# Mutating a nanobody against a MarR family regulator

The target is a MarR family winged helix-turn-helix transcriptional regulator from Actinomycetes.

Target sequence: MDEALRPLGLSAPQYLCLELLSRAPGASTSDLAREAFVTRQTMSTLLRSLVDRGLAQRAAQASSGRALPARLTPEGWDLLREASRVTVEVERVMISPLSESQLRAVQEALSACIAALEK

Starting nanobody, numbered sequentially: QVQLQESGGGLVQPGGSLRLSCAASGSIGSINLRGWYRQAPGKQREQVATILNNGLLLYADSVKGRFTISRDNAKNTVYLQMNSLKPEDTAVYYCNALTQLSDGSYRRSWGQGTQVTVSS

The two are predicted to dock like this:
Amino acid sequence: MDEALRPLGLSAPQYLCLELLSRAPGASTSDLAREAFVTRQTMSTLLRSLVDRGLAQRAAQASSGRALPARLTPEGWDLLREASRVTVEVERVMISPLSESQLRAVQEALSACIAALEK
Amino acid sequence: QVQLQESGGGLVQPGGSLRLSCAASGSIGSINLRGWYRQAPGKQREQVATILNNGLLLYADSVKGRFTISRDNAKNTVYLQMNSLKPEDTAVYYCNALTQLSDGSYRRSWGQGTQVTVSS
């Protein structure tokens, strides 16, 4: 994944952060960290890198004194759409050598794993 | 700084074809990707087709099978072959490039745009 995103200058964590912001514009650093299962400090570092590159921006002042919300810039949206298409194409190439029976077997194995974890 | 110049737009009937060209010039680092976005009046711009420096091709779903992006590295030019054109393809088409500069920073460049109009 990181290799496929390299032409865009994105790491996989940075791509995840862009994707989360697209679904929850204005989310706080704490909210994003919780969603991504990382520390607030790790998410703050990721957000700073996106802001420094002009992919995200923060409000000038938080309305309640809480952590400043962030949202994607127009460039951030463009890069996210490109990154999302990269991930779709990588996924397509990754599964293209598999037969229908092999794909079915992988799907069944994953479903069994999911069912085991739900207990 | 990379400069991008589009050409090849115009008026065409539904079902017709056009070929857009985008020549890149200027002093640059590594060009990581090039491609086209389009914007119809009153709409947000959308990605149409992109070619990455690793050869990966990205297309919007609405143009798959009809549009083909290609490049000629000797001429520093990318092309968009647009076949089976529909009225909904009417837009200004903007060439863009993402470059990585020698200091490691990234810069996106945009062309001036070329109008494509599909109408009977």

All structures and binding outcomes here are computed predictions, not measurements.

## 1. Leu98Ile + Gln100Glu

In the nanobody's CDR3, Leu98 rests against target Leu8, while Gln100 has no lasting contact. Is this mutant predicted to bind better?

Result: No, far worse, so the starting design remains the incumbent. No reliable pose emerges, and the old contacts do not explain why.

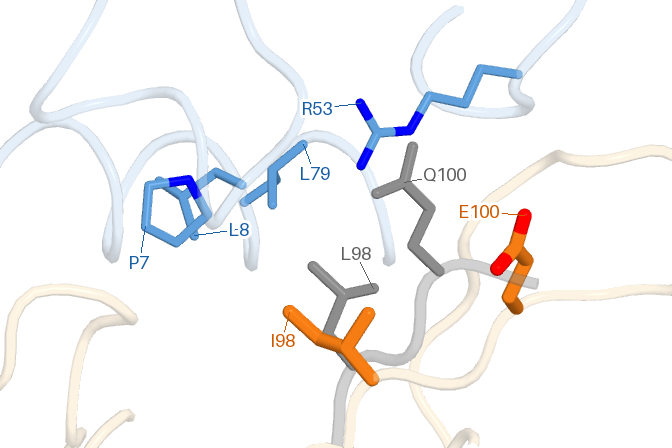
Leu98Ile + Gln100Glu overlaid on the earlier pose near Pro7, Leu8, Arg53 and Leu79, with old side chains gray, new ones orange and target residues blue. Only one of the repeated predictions is pictured each time, with dashes for its possible hydrogen bonds; the text goes by what most predictions agree on, which may be fewer bonds.

## 2. Ser30Arg + Thr50Ser

Ser30 in CDR1 has no stable contact, and Thr50 in CDR2 grazes target Glu82. Keep or toss?

Result: Keep both; predicted binding improves, making this the incumbent. The new residues add no contacts themselves, but the binder's Tyr37 gains packing on target Glu82, and its Tyr106 on target Leu8. The benefit may be indirect.

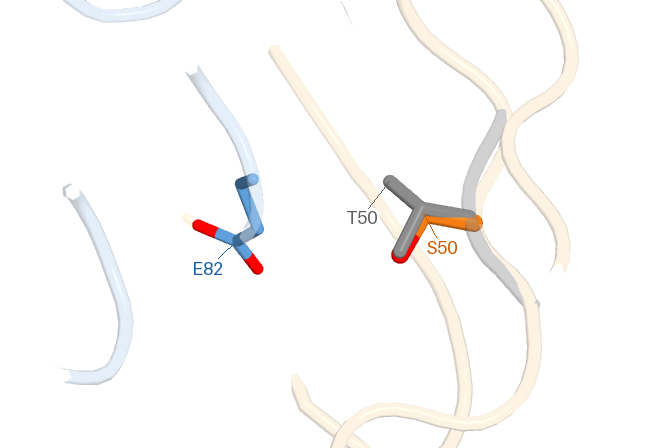
Thr50Ser beside target Glu82.

## 3. Asn32Ile + Leu52Met + Leu98Arg + Tyr106Arg

Asn32 and Leu52 lie against target Pro7, with Asn32 also hydrogen-bonding to its backbone. Leu98 and Tyr106 meet target Leu8, and Tyr106 also covers Gly9 and Arg53. Would dropping this mutant mean missing a better binder?

Result: No, drop it; modelled binding falls sharply, with no dependable pose. Isoleucine cannot make the side-chain hydrogen bond, and the arginines probably suit neither greasy Leu8 nor positive Arg53.

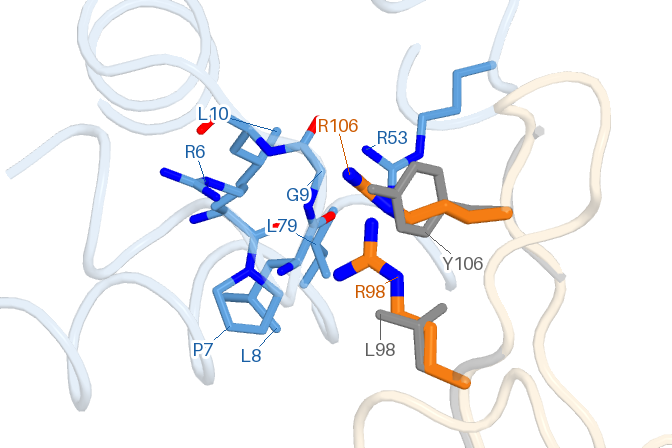
Tyr106Arg + Leu98Arg overlaid on the earlier pose near target Pro7, Leu8 and Arg53.

## 4. Leu57Phe + Leu58Ile + Leu101Tyr

Leu58 in CDR2 sits against target Glu82, Arg85 and Val86, while Leu57 and Leu101 make no steady contact. Does the mutant bind better?

Result: Yes, it is predicted to, and becomes the incumbent. Ile58 keeps the same partners, Phe57 brushes target Glu89, and Tyr101 stays free. The binder's Asn54 gains packing on target Pro7 and a hydrogen bond to Ala4's backbone. Its Gln47 adds a backbone hydrogen bond with target Arg85, although its Leu56 loosens from Val86 and Glu89. CDR2 may be settling more favorably.

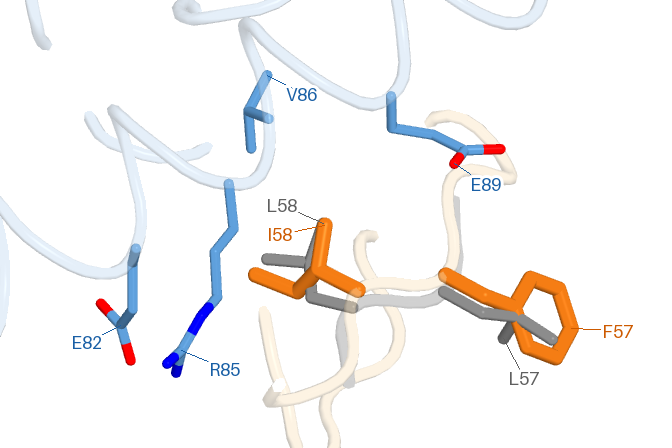
Leu58Ile + Leu57Phe beside target Glu82, Arg85, Val86 and Glu89.

## 5. Asn54Asp + Phe57Pro + Ile58Leu

Asn54 holds target Ala4 and Pro7, Phe57 skims Glu89, and Ile58 leans on Glu82, Arg85 and Val86. Keep or toss?

Result: Toss; predicted binding is much worse and the pose uncertain. Leucine served at 58 before, so likelier causes are proline distorting CDR2 or aspartate facing an acidic surface.

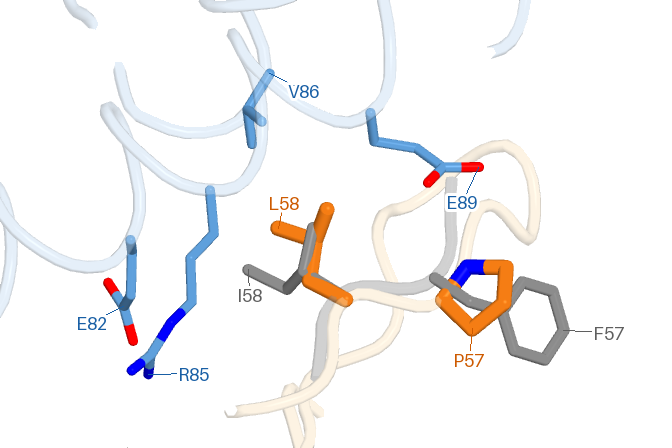
Ile58Leu + Phe57Pro overlaid on the earlier pose near target Arg85, Val86 and Glu89.

## 6. Asn32Asp + Leu33Pro + Phe57Tyr + Ile58Val

In CDR1, Asn32 bonds to target Pro7 and Leu33 meets Glu82. Phe57 and Ile58 face the target's Glu82–Glu89 helical stretch. Would skipping this mutant forfeit an improvement?

Result: No; expected binding drops steeply, without a convincing pose. Aspartate lacks asparagine's hydrogen-bond donor, proline may bend CDR1, and valine offers less packing surface.

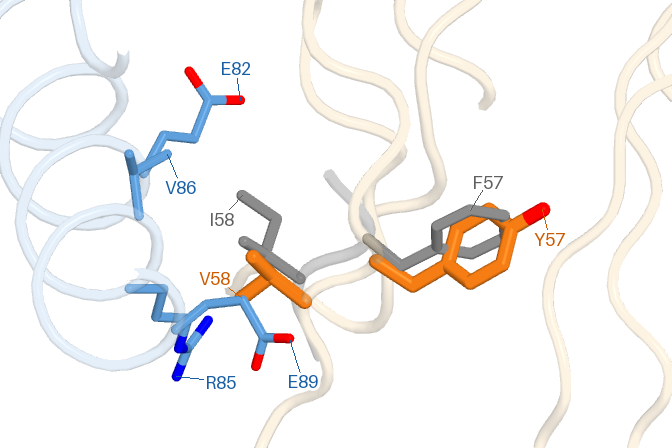
Ile58Val + Phe57Tyr overlaid on the earlier pose near target Glu82, Arg85, Val86 and Glu89.

## 7. Leu52Val + Leu56Ile + Arg108Pro

Leu52 presses on target Pro7, Leu56 lightly touches Ala4, Val86, Glu89 and Val90, and CDR3's Arg108 forms a salt bridge with Glu82. Does binding improve?

Result: No, it is predicted to be far worse, and the pose is unresolved. Proline cannot make the salt bridge, and valine may fall short of Pro7.

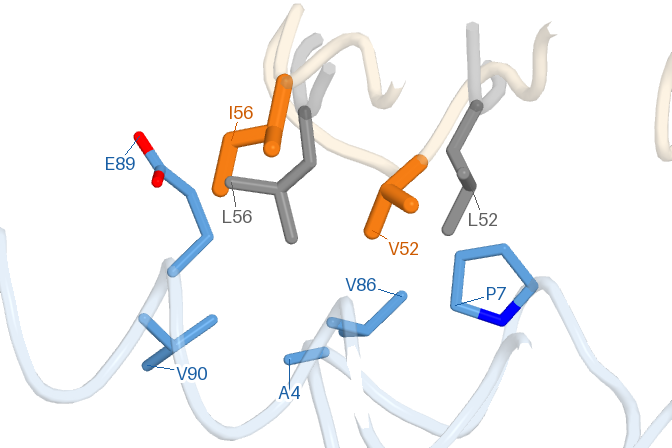
Leu56Ile + Leu52Val near target Ala4, Pro7 and Val86.

## 8. Ser50Arg + Asn54Asp + Leu56Pro + Phe57Tyr

Within CDR2, Asn54 bonds to target Ala4, while Ser50, Leu56 and Phe57 skim the helix carrying target Glu82 and Glu89. Keep or toss?

Result: Toss; computed binding worsens greatly, with no trustworthy pose. Arginine could complement Glu82 but may not fit, and proline may reshape the loop.

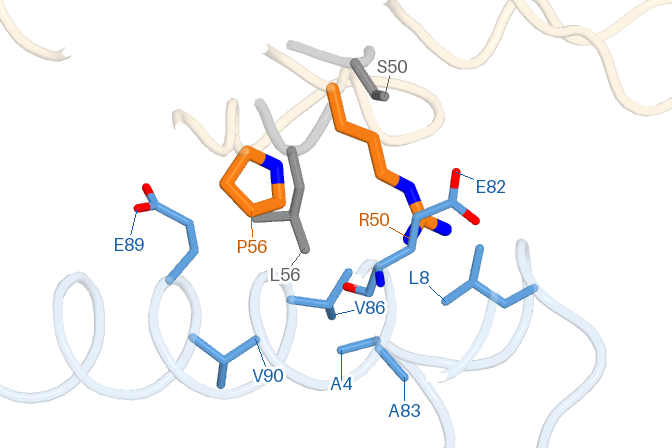
Ser50Arg + Leu56Pro overlaid on the earlier pose near target Ala4, Glu82 and Val86.

## 9. Ser50Thr + Leu52Ile + Phe57Leu + Leu98Thr

Ser50 and Phe57 graze target Glu82 and Glu89, while Leu52 and Leu98 cover Pro7 and Leu8. Would discarding this mutant lose a better binder?

Result: No; predicted binding is far poorer and the pose unclear. Thr50 and Leu57 restore starting residues, so suspicion falls more on reshaped packing at 52 and polar threonine beside Leu8.

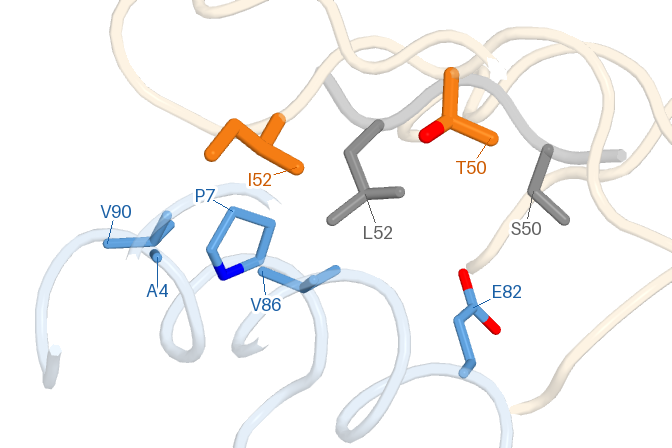
Leu52Ile + Ser50Thr near target Pro7, Glu82 and Val86.

## 10. Ser50Gly + Asn96Asp

Ser50 and CDR3's Asn96 both lie at the edge of target Glu82. Does this pair bind better?

Result: No, far worse in the model, which finds no reliable pose. Asp96 plausibly repels Glu82, and glycine may loosen the base of CDR2.

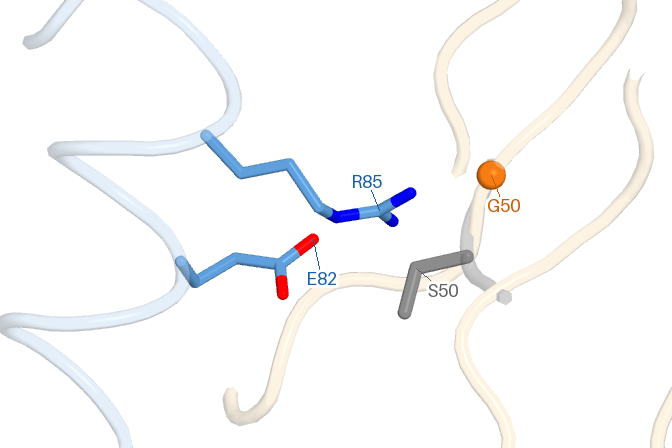
Ser50Gly near target Glu82 and Arg85.

## 11. Ser50Gly + Tyr59Lys

Ser50 brushes target Glu82, and Tyr59 brushes Arg85. Keep or toss?

Result: Toss; predicted binding falls heavily. Gly50 loses contact, and Lys59 sits by like-charged Arg85. The binder also loses Tyr37's packing on target Glu82 and the backbone hydrogen bonds involving Gln47 and Asn54. Glycine is a recurring suspect but is not tested alone.

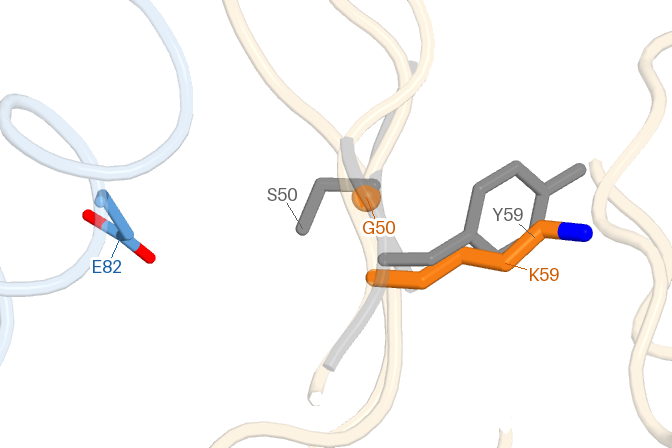
Tyr59Lys + Ser50Gly with target Glu82.

## 12. Leu98Val + Arg108Tyr

Leu98 contacts target Leu8, and Arg108 pairs with Glu82. Would leaving this mutant out mean missing a gain?

Result: No; modelled binding is much weaker, with no settled pose. Losing the positive charge against an acidic helix is a likely cause.

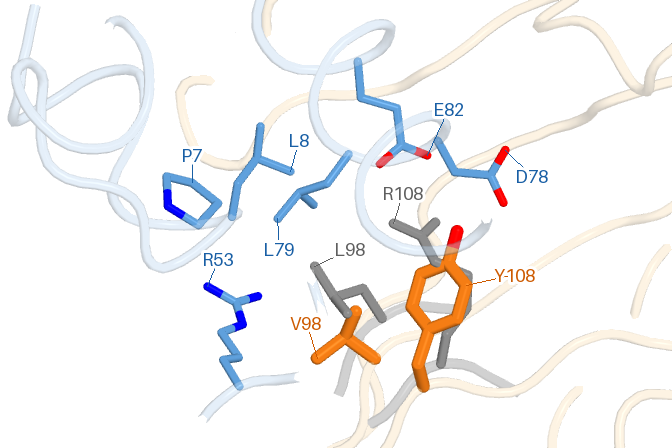
Arg108Tyr + Leu98Val overlaid on the earlier pose near target Leu8, Asp78 and Glu82.

## 13. Leu98Ile + Gln100Glu + Ser105Thr + Tyr106Phe

In CDR3, Leu98 meets target Leu8, and Tyr106 spans Leu8, Gly9 and Arg53. Gln100 and Ser105 have no steady partners. Does this mutant bind better?

Result: Yes, predicted binding improves, and it becomes the incumbent. Glu100 forms a salt bridge with target Arg6, and Phe106 keeps tyrosine's packing. Ile98 lightly touches target Pro7, Leu8, Leu79 and Glu82, while Thr105 stays free. The new bridge may help, but Leu98Ile + Gln100Glu fared badly in mutant 1, so their effect appears to depend on the surrounding sequence.

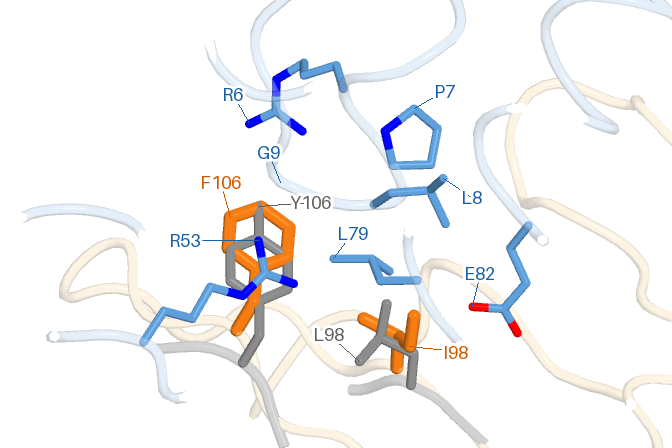
Tyr106Phe + Leu98Ile near target Pro7, Leu8, Gly9 and Arg53.

## 14. Ile98Trp + Phe106Leu

Ile98 skims the patch around target Leu8, and Phe106 lies across Leu8, Gly9 and Arg53. Keep or toss?

Result: Toss; predicted binding is far worse, and the nanobody shifts. Trp98 packs against target Glu75, Asp78 and Leu79 and hydrogen-bonds to Glu82, while Leu106 meets Leu55 and Arg53's backbone. New salt bridges form, but the binder's Asn32 loses its packing on target Pro7, its Tyr37 loses hold of Asp78 and Glu82, and its Lys64 nears positive Arg92. Tryptophan's bulk may force the move.

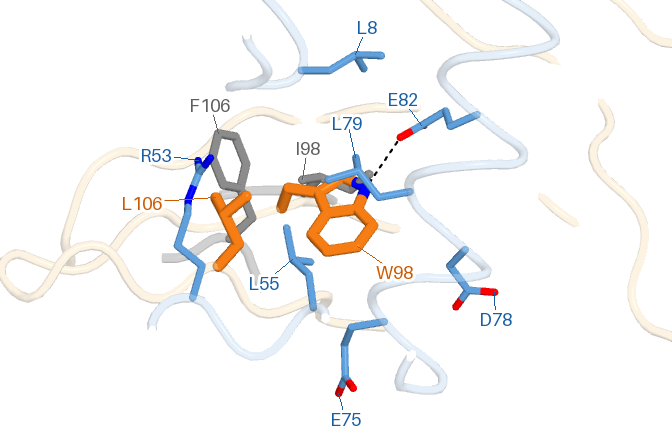
Phe106Leu + Ile98Trp near target Arg53, Leu55, Leu79 and Glu82, with the old binder overlaid on the new pose.

## 15. Leu33Pro + Leu52Ile

Leu33 grazes target Leu8 and Glu82, and Leu52 rests on Pro7. Would dropping the pair cost a better binder?

Result: No; expected binding declines sharply, leaving no credible pose. Proline may disturb neighboring Asn32, or isoleucine may fit Pro7 poorly.

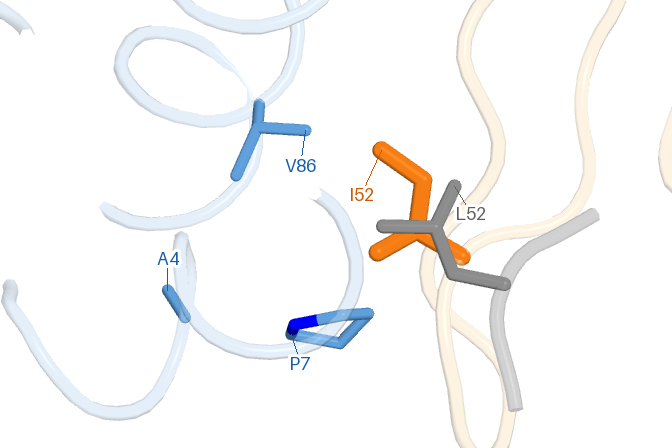
Leu52Ile overlaid on the earlier pose near target Ala4, Pro7 and Val86.

## 16. Phe57Tyr + Phe106Tyr + Arg108Ile

Phe57 brushes target Glu89, Phe106 covers Leu8, Gly9 and Arg53, and Arg108 now bridges Glu75 and Glu82. Is binding better?

Result: No, it is predicted to be far worse, and the pose is doubtful. Earlier incumbents carry Tyr106, so the lost salt bridges are a likelier cause.

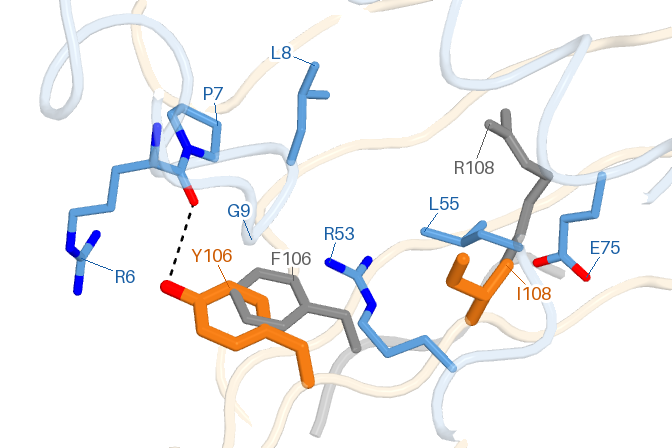
Phe106Tyr + Arg108Ile near target Leu8, Arg53 and Glu75.

## 17. Asn54Ser + Tyr59Ser

Asn54 sits against target Pro7, and Tyr59 just reaches Arg85. Keep or toss?

Result: Toss; computed binding suffers badly, with no firm pose. The smaller side chains may leave gaps or give CDR2 less support.

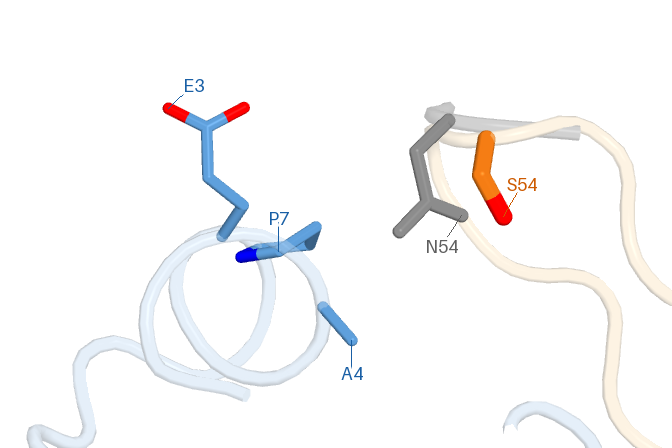
Asn54Ser overlaid on the earlier pose near target Glu3, Ala4 and Pro7.

## 18. Leu52Ser + Phe106Val + Arg108Thr

Leu52 covers target Pro7, Phe106 spans Leu8, Gly9 and Arg53, and Arg108 pairs with Glu75 and Glu82. Would omitting this mutant overlook an improvement?

Result: No; predicted binding is far weaker and the pose undetermined. The shorter side chains probably sacrifice both packing and charge pairing.

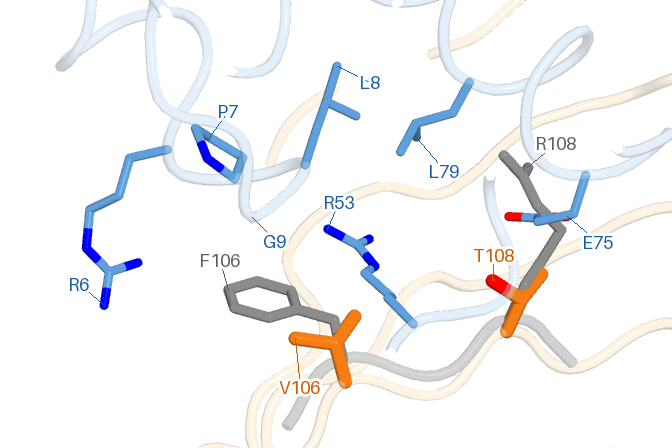
Phe106Val + Arg108Thr overlaid on the earlier pose near target Leu8, Arg53 and Glu75.

## What does this target want?

The best design is mutant 13, which also carries the mutations of mutants 2 and 4. It is predicted to bind far better than the start, with a confidently modelled interface.

Final nanobody: QVQLQESGGGLVQPGGSLRLSCAASGSIGRINLRGWYRQAPGKQREQVASILNNGLFIYADSVKGRFTISRDNAKNTVYLQMNSLKPEDTAVYYCNAITEYSDGTFRRSWGQGTQVTVSS

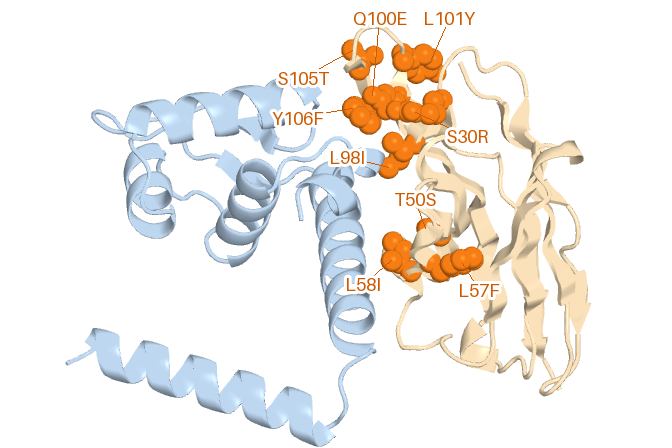
The final complex, with the target pale blue, the binder pale orange and side chains that differ from the start as orange spheres.

Around target Pro7 and Leu8, the predictions favor close packing by the binder's Leu52, Asn54 and an aromatic residue at 106, with leucine or isoleucine at 98 and a hydrogen-bond donor at Asn32. The binder's Glu100 complements target Arg6.

Along the target's acidic helix, they favor positive and hydrogen-bonding partners: Arg108 for Glu75 and Glu82, framework Arg45 for Asp78, and framework Tyr37 for Asp78 and Glu82. Further along, the binder's Gln47 bonds to target Arg85, and its Ile58 packs against Arg85 and Val86.

They disfavor replacing the binder's Leu52 or Arg108, putting proline in the contacting loops, placing aspartate at 32, 54 or 96, and crowding position 98. Because every mutant combines mutations, these preferences are inferences from groups of changes.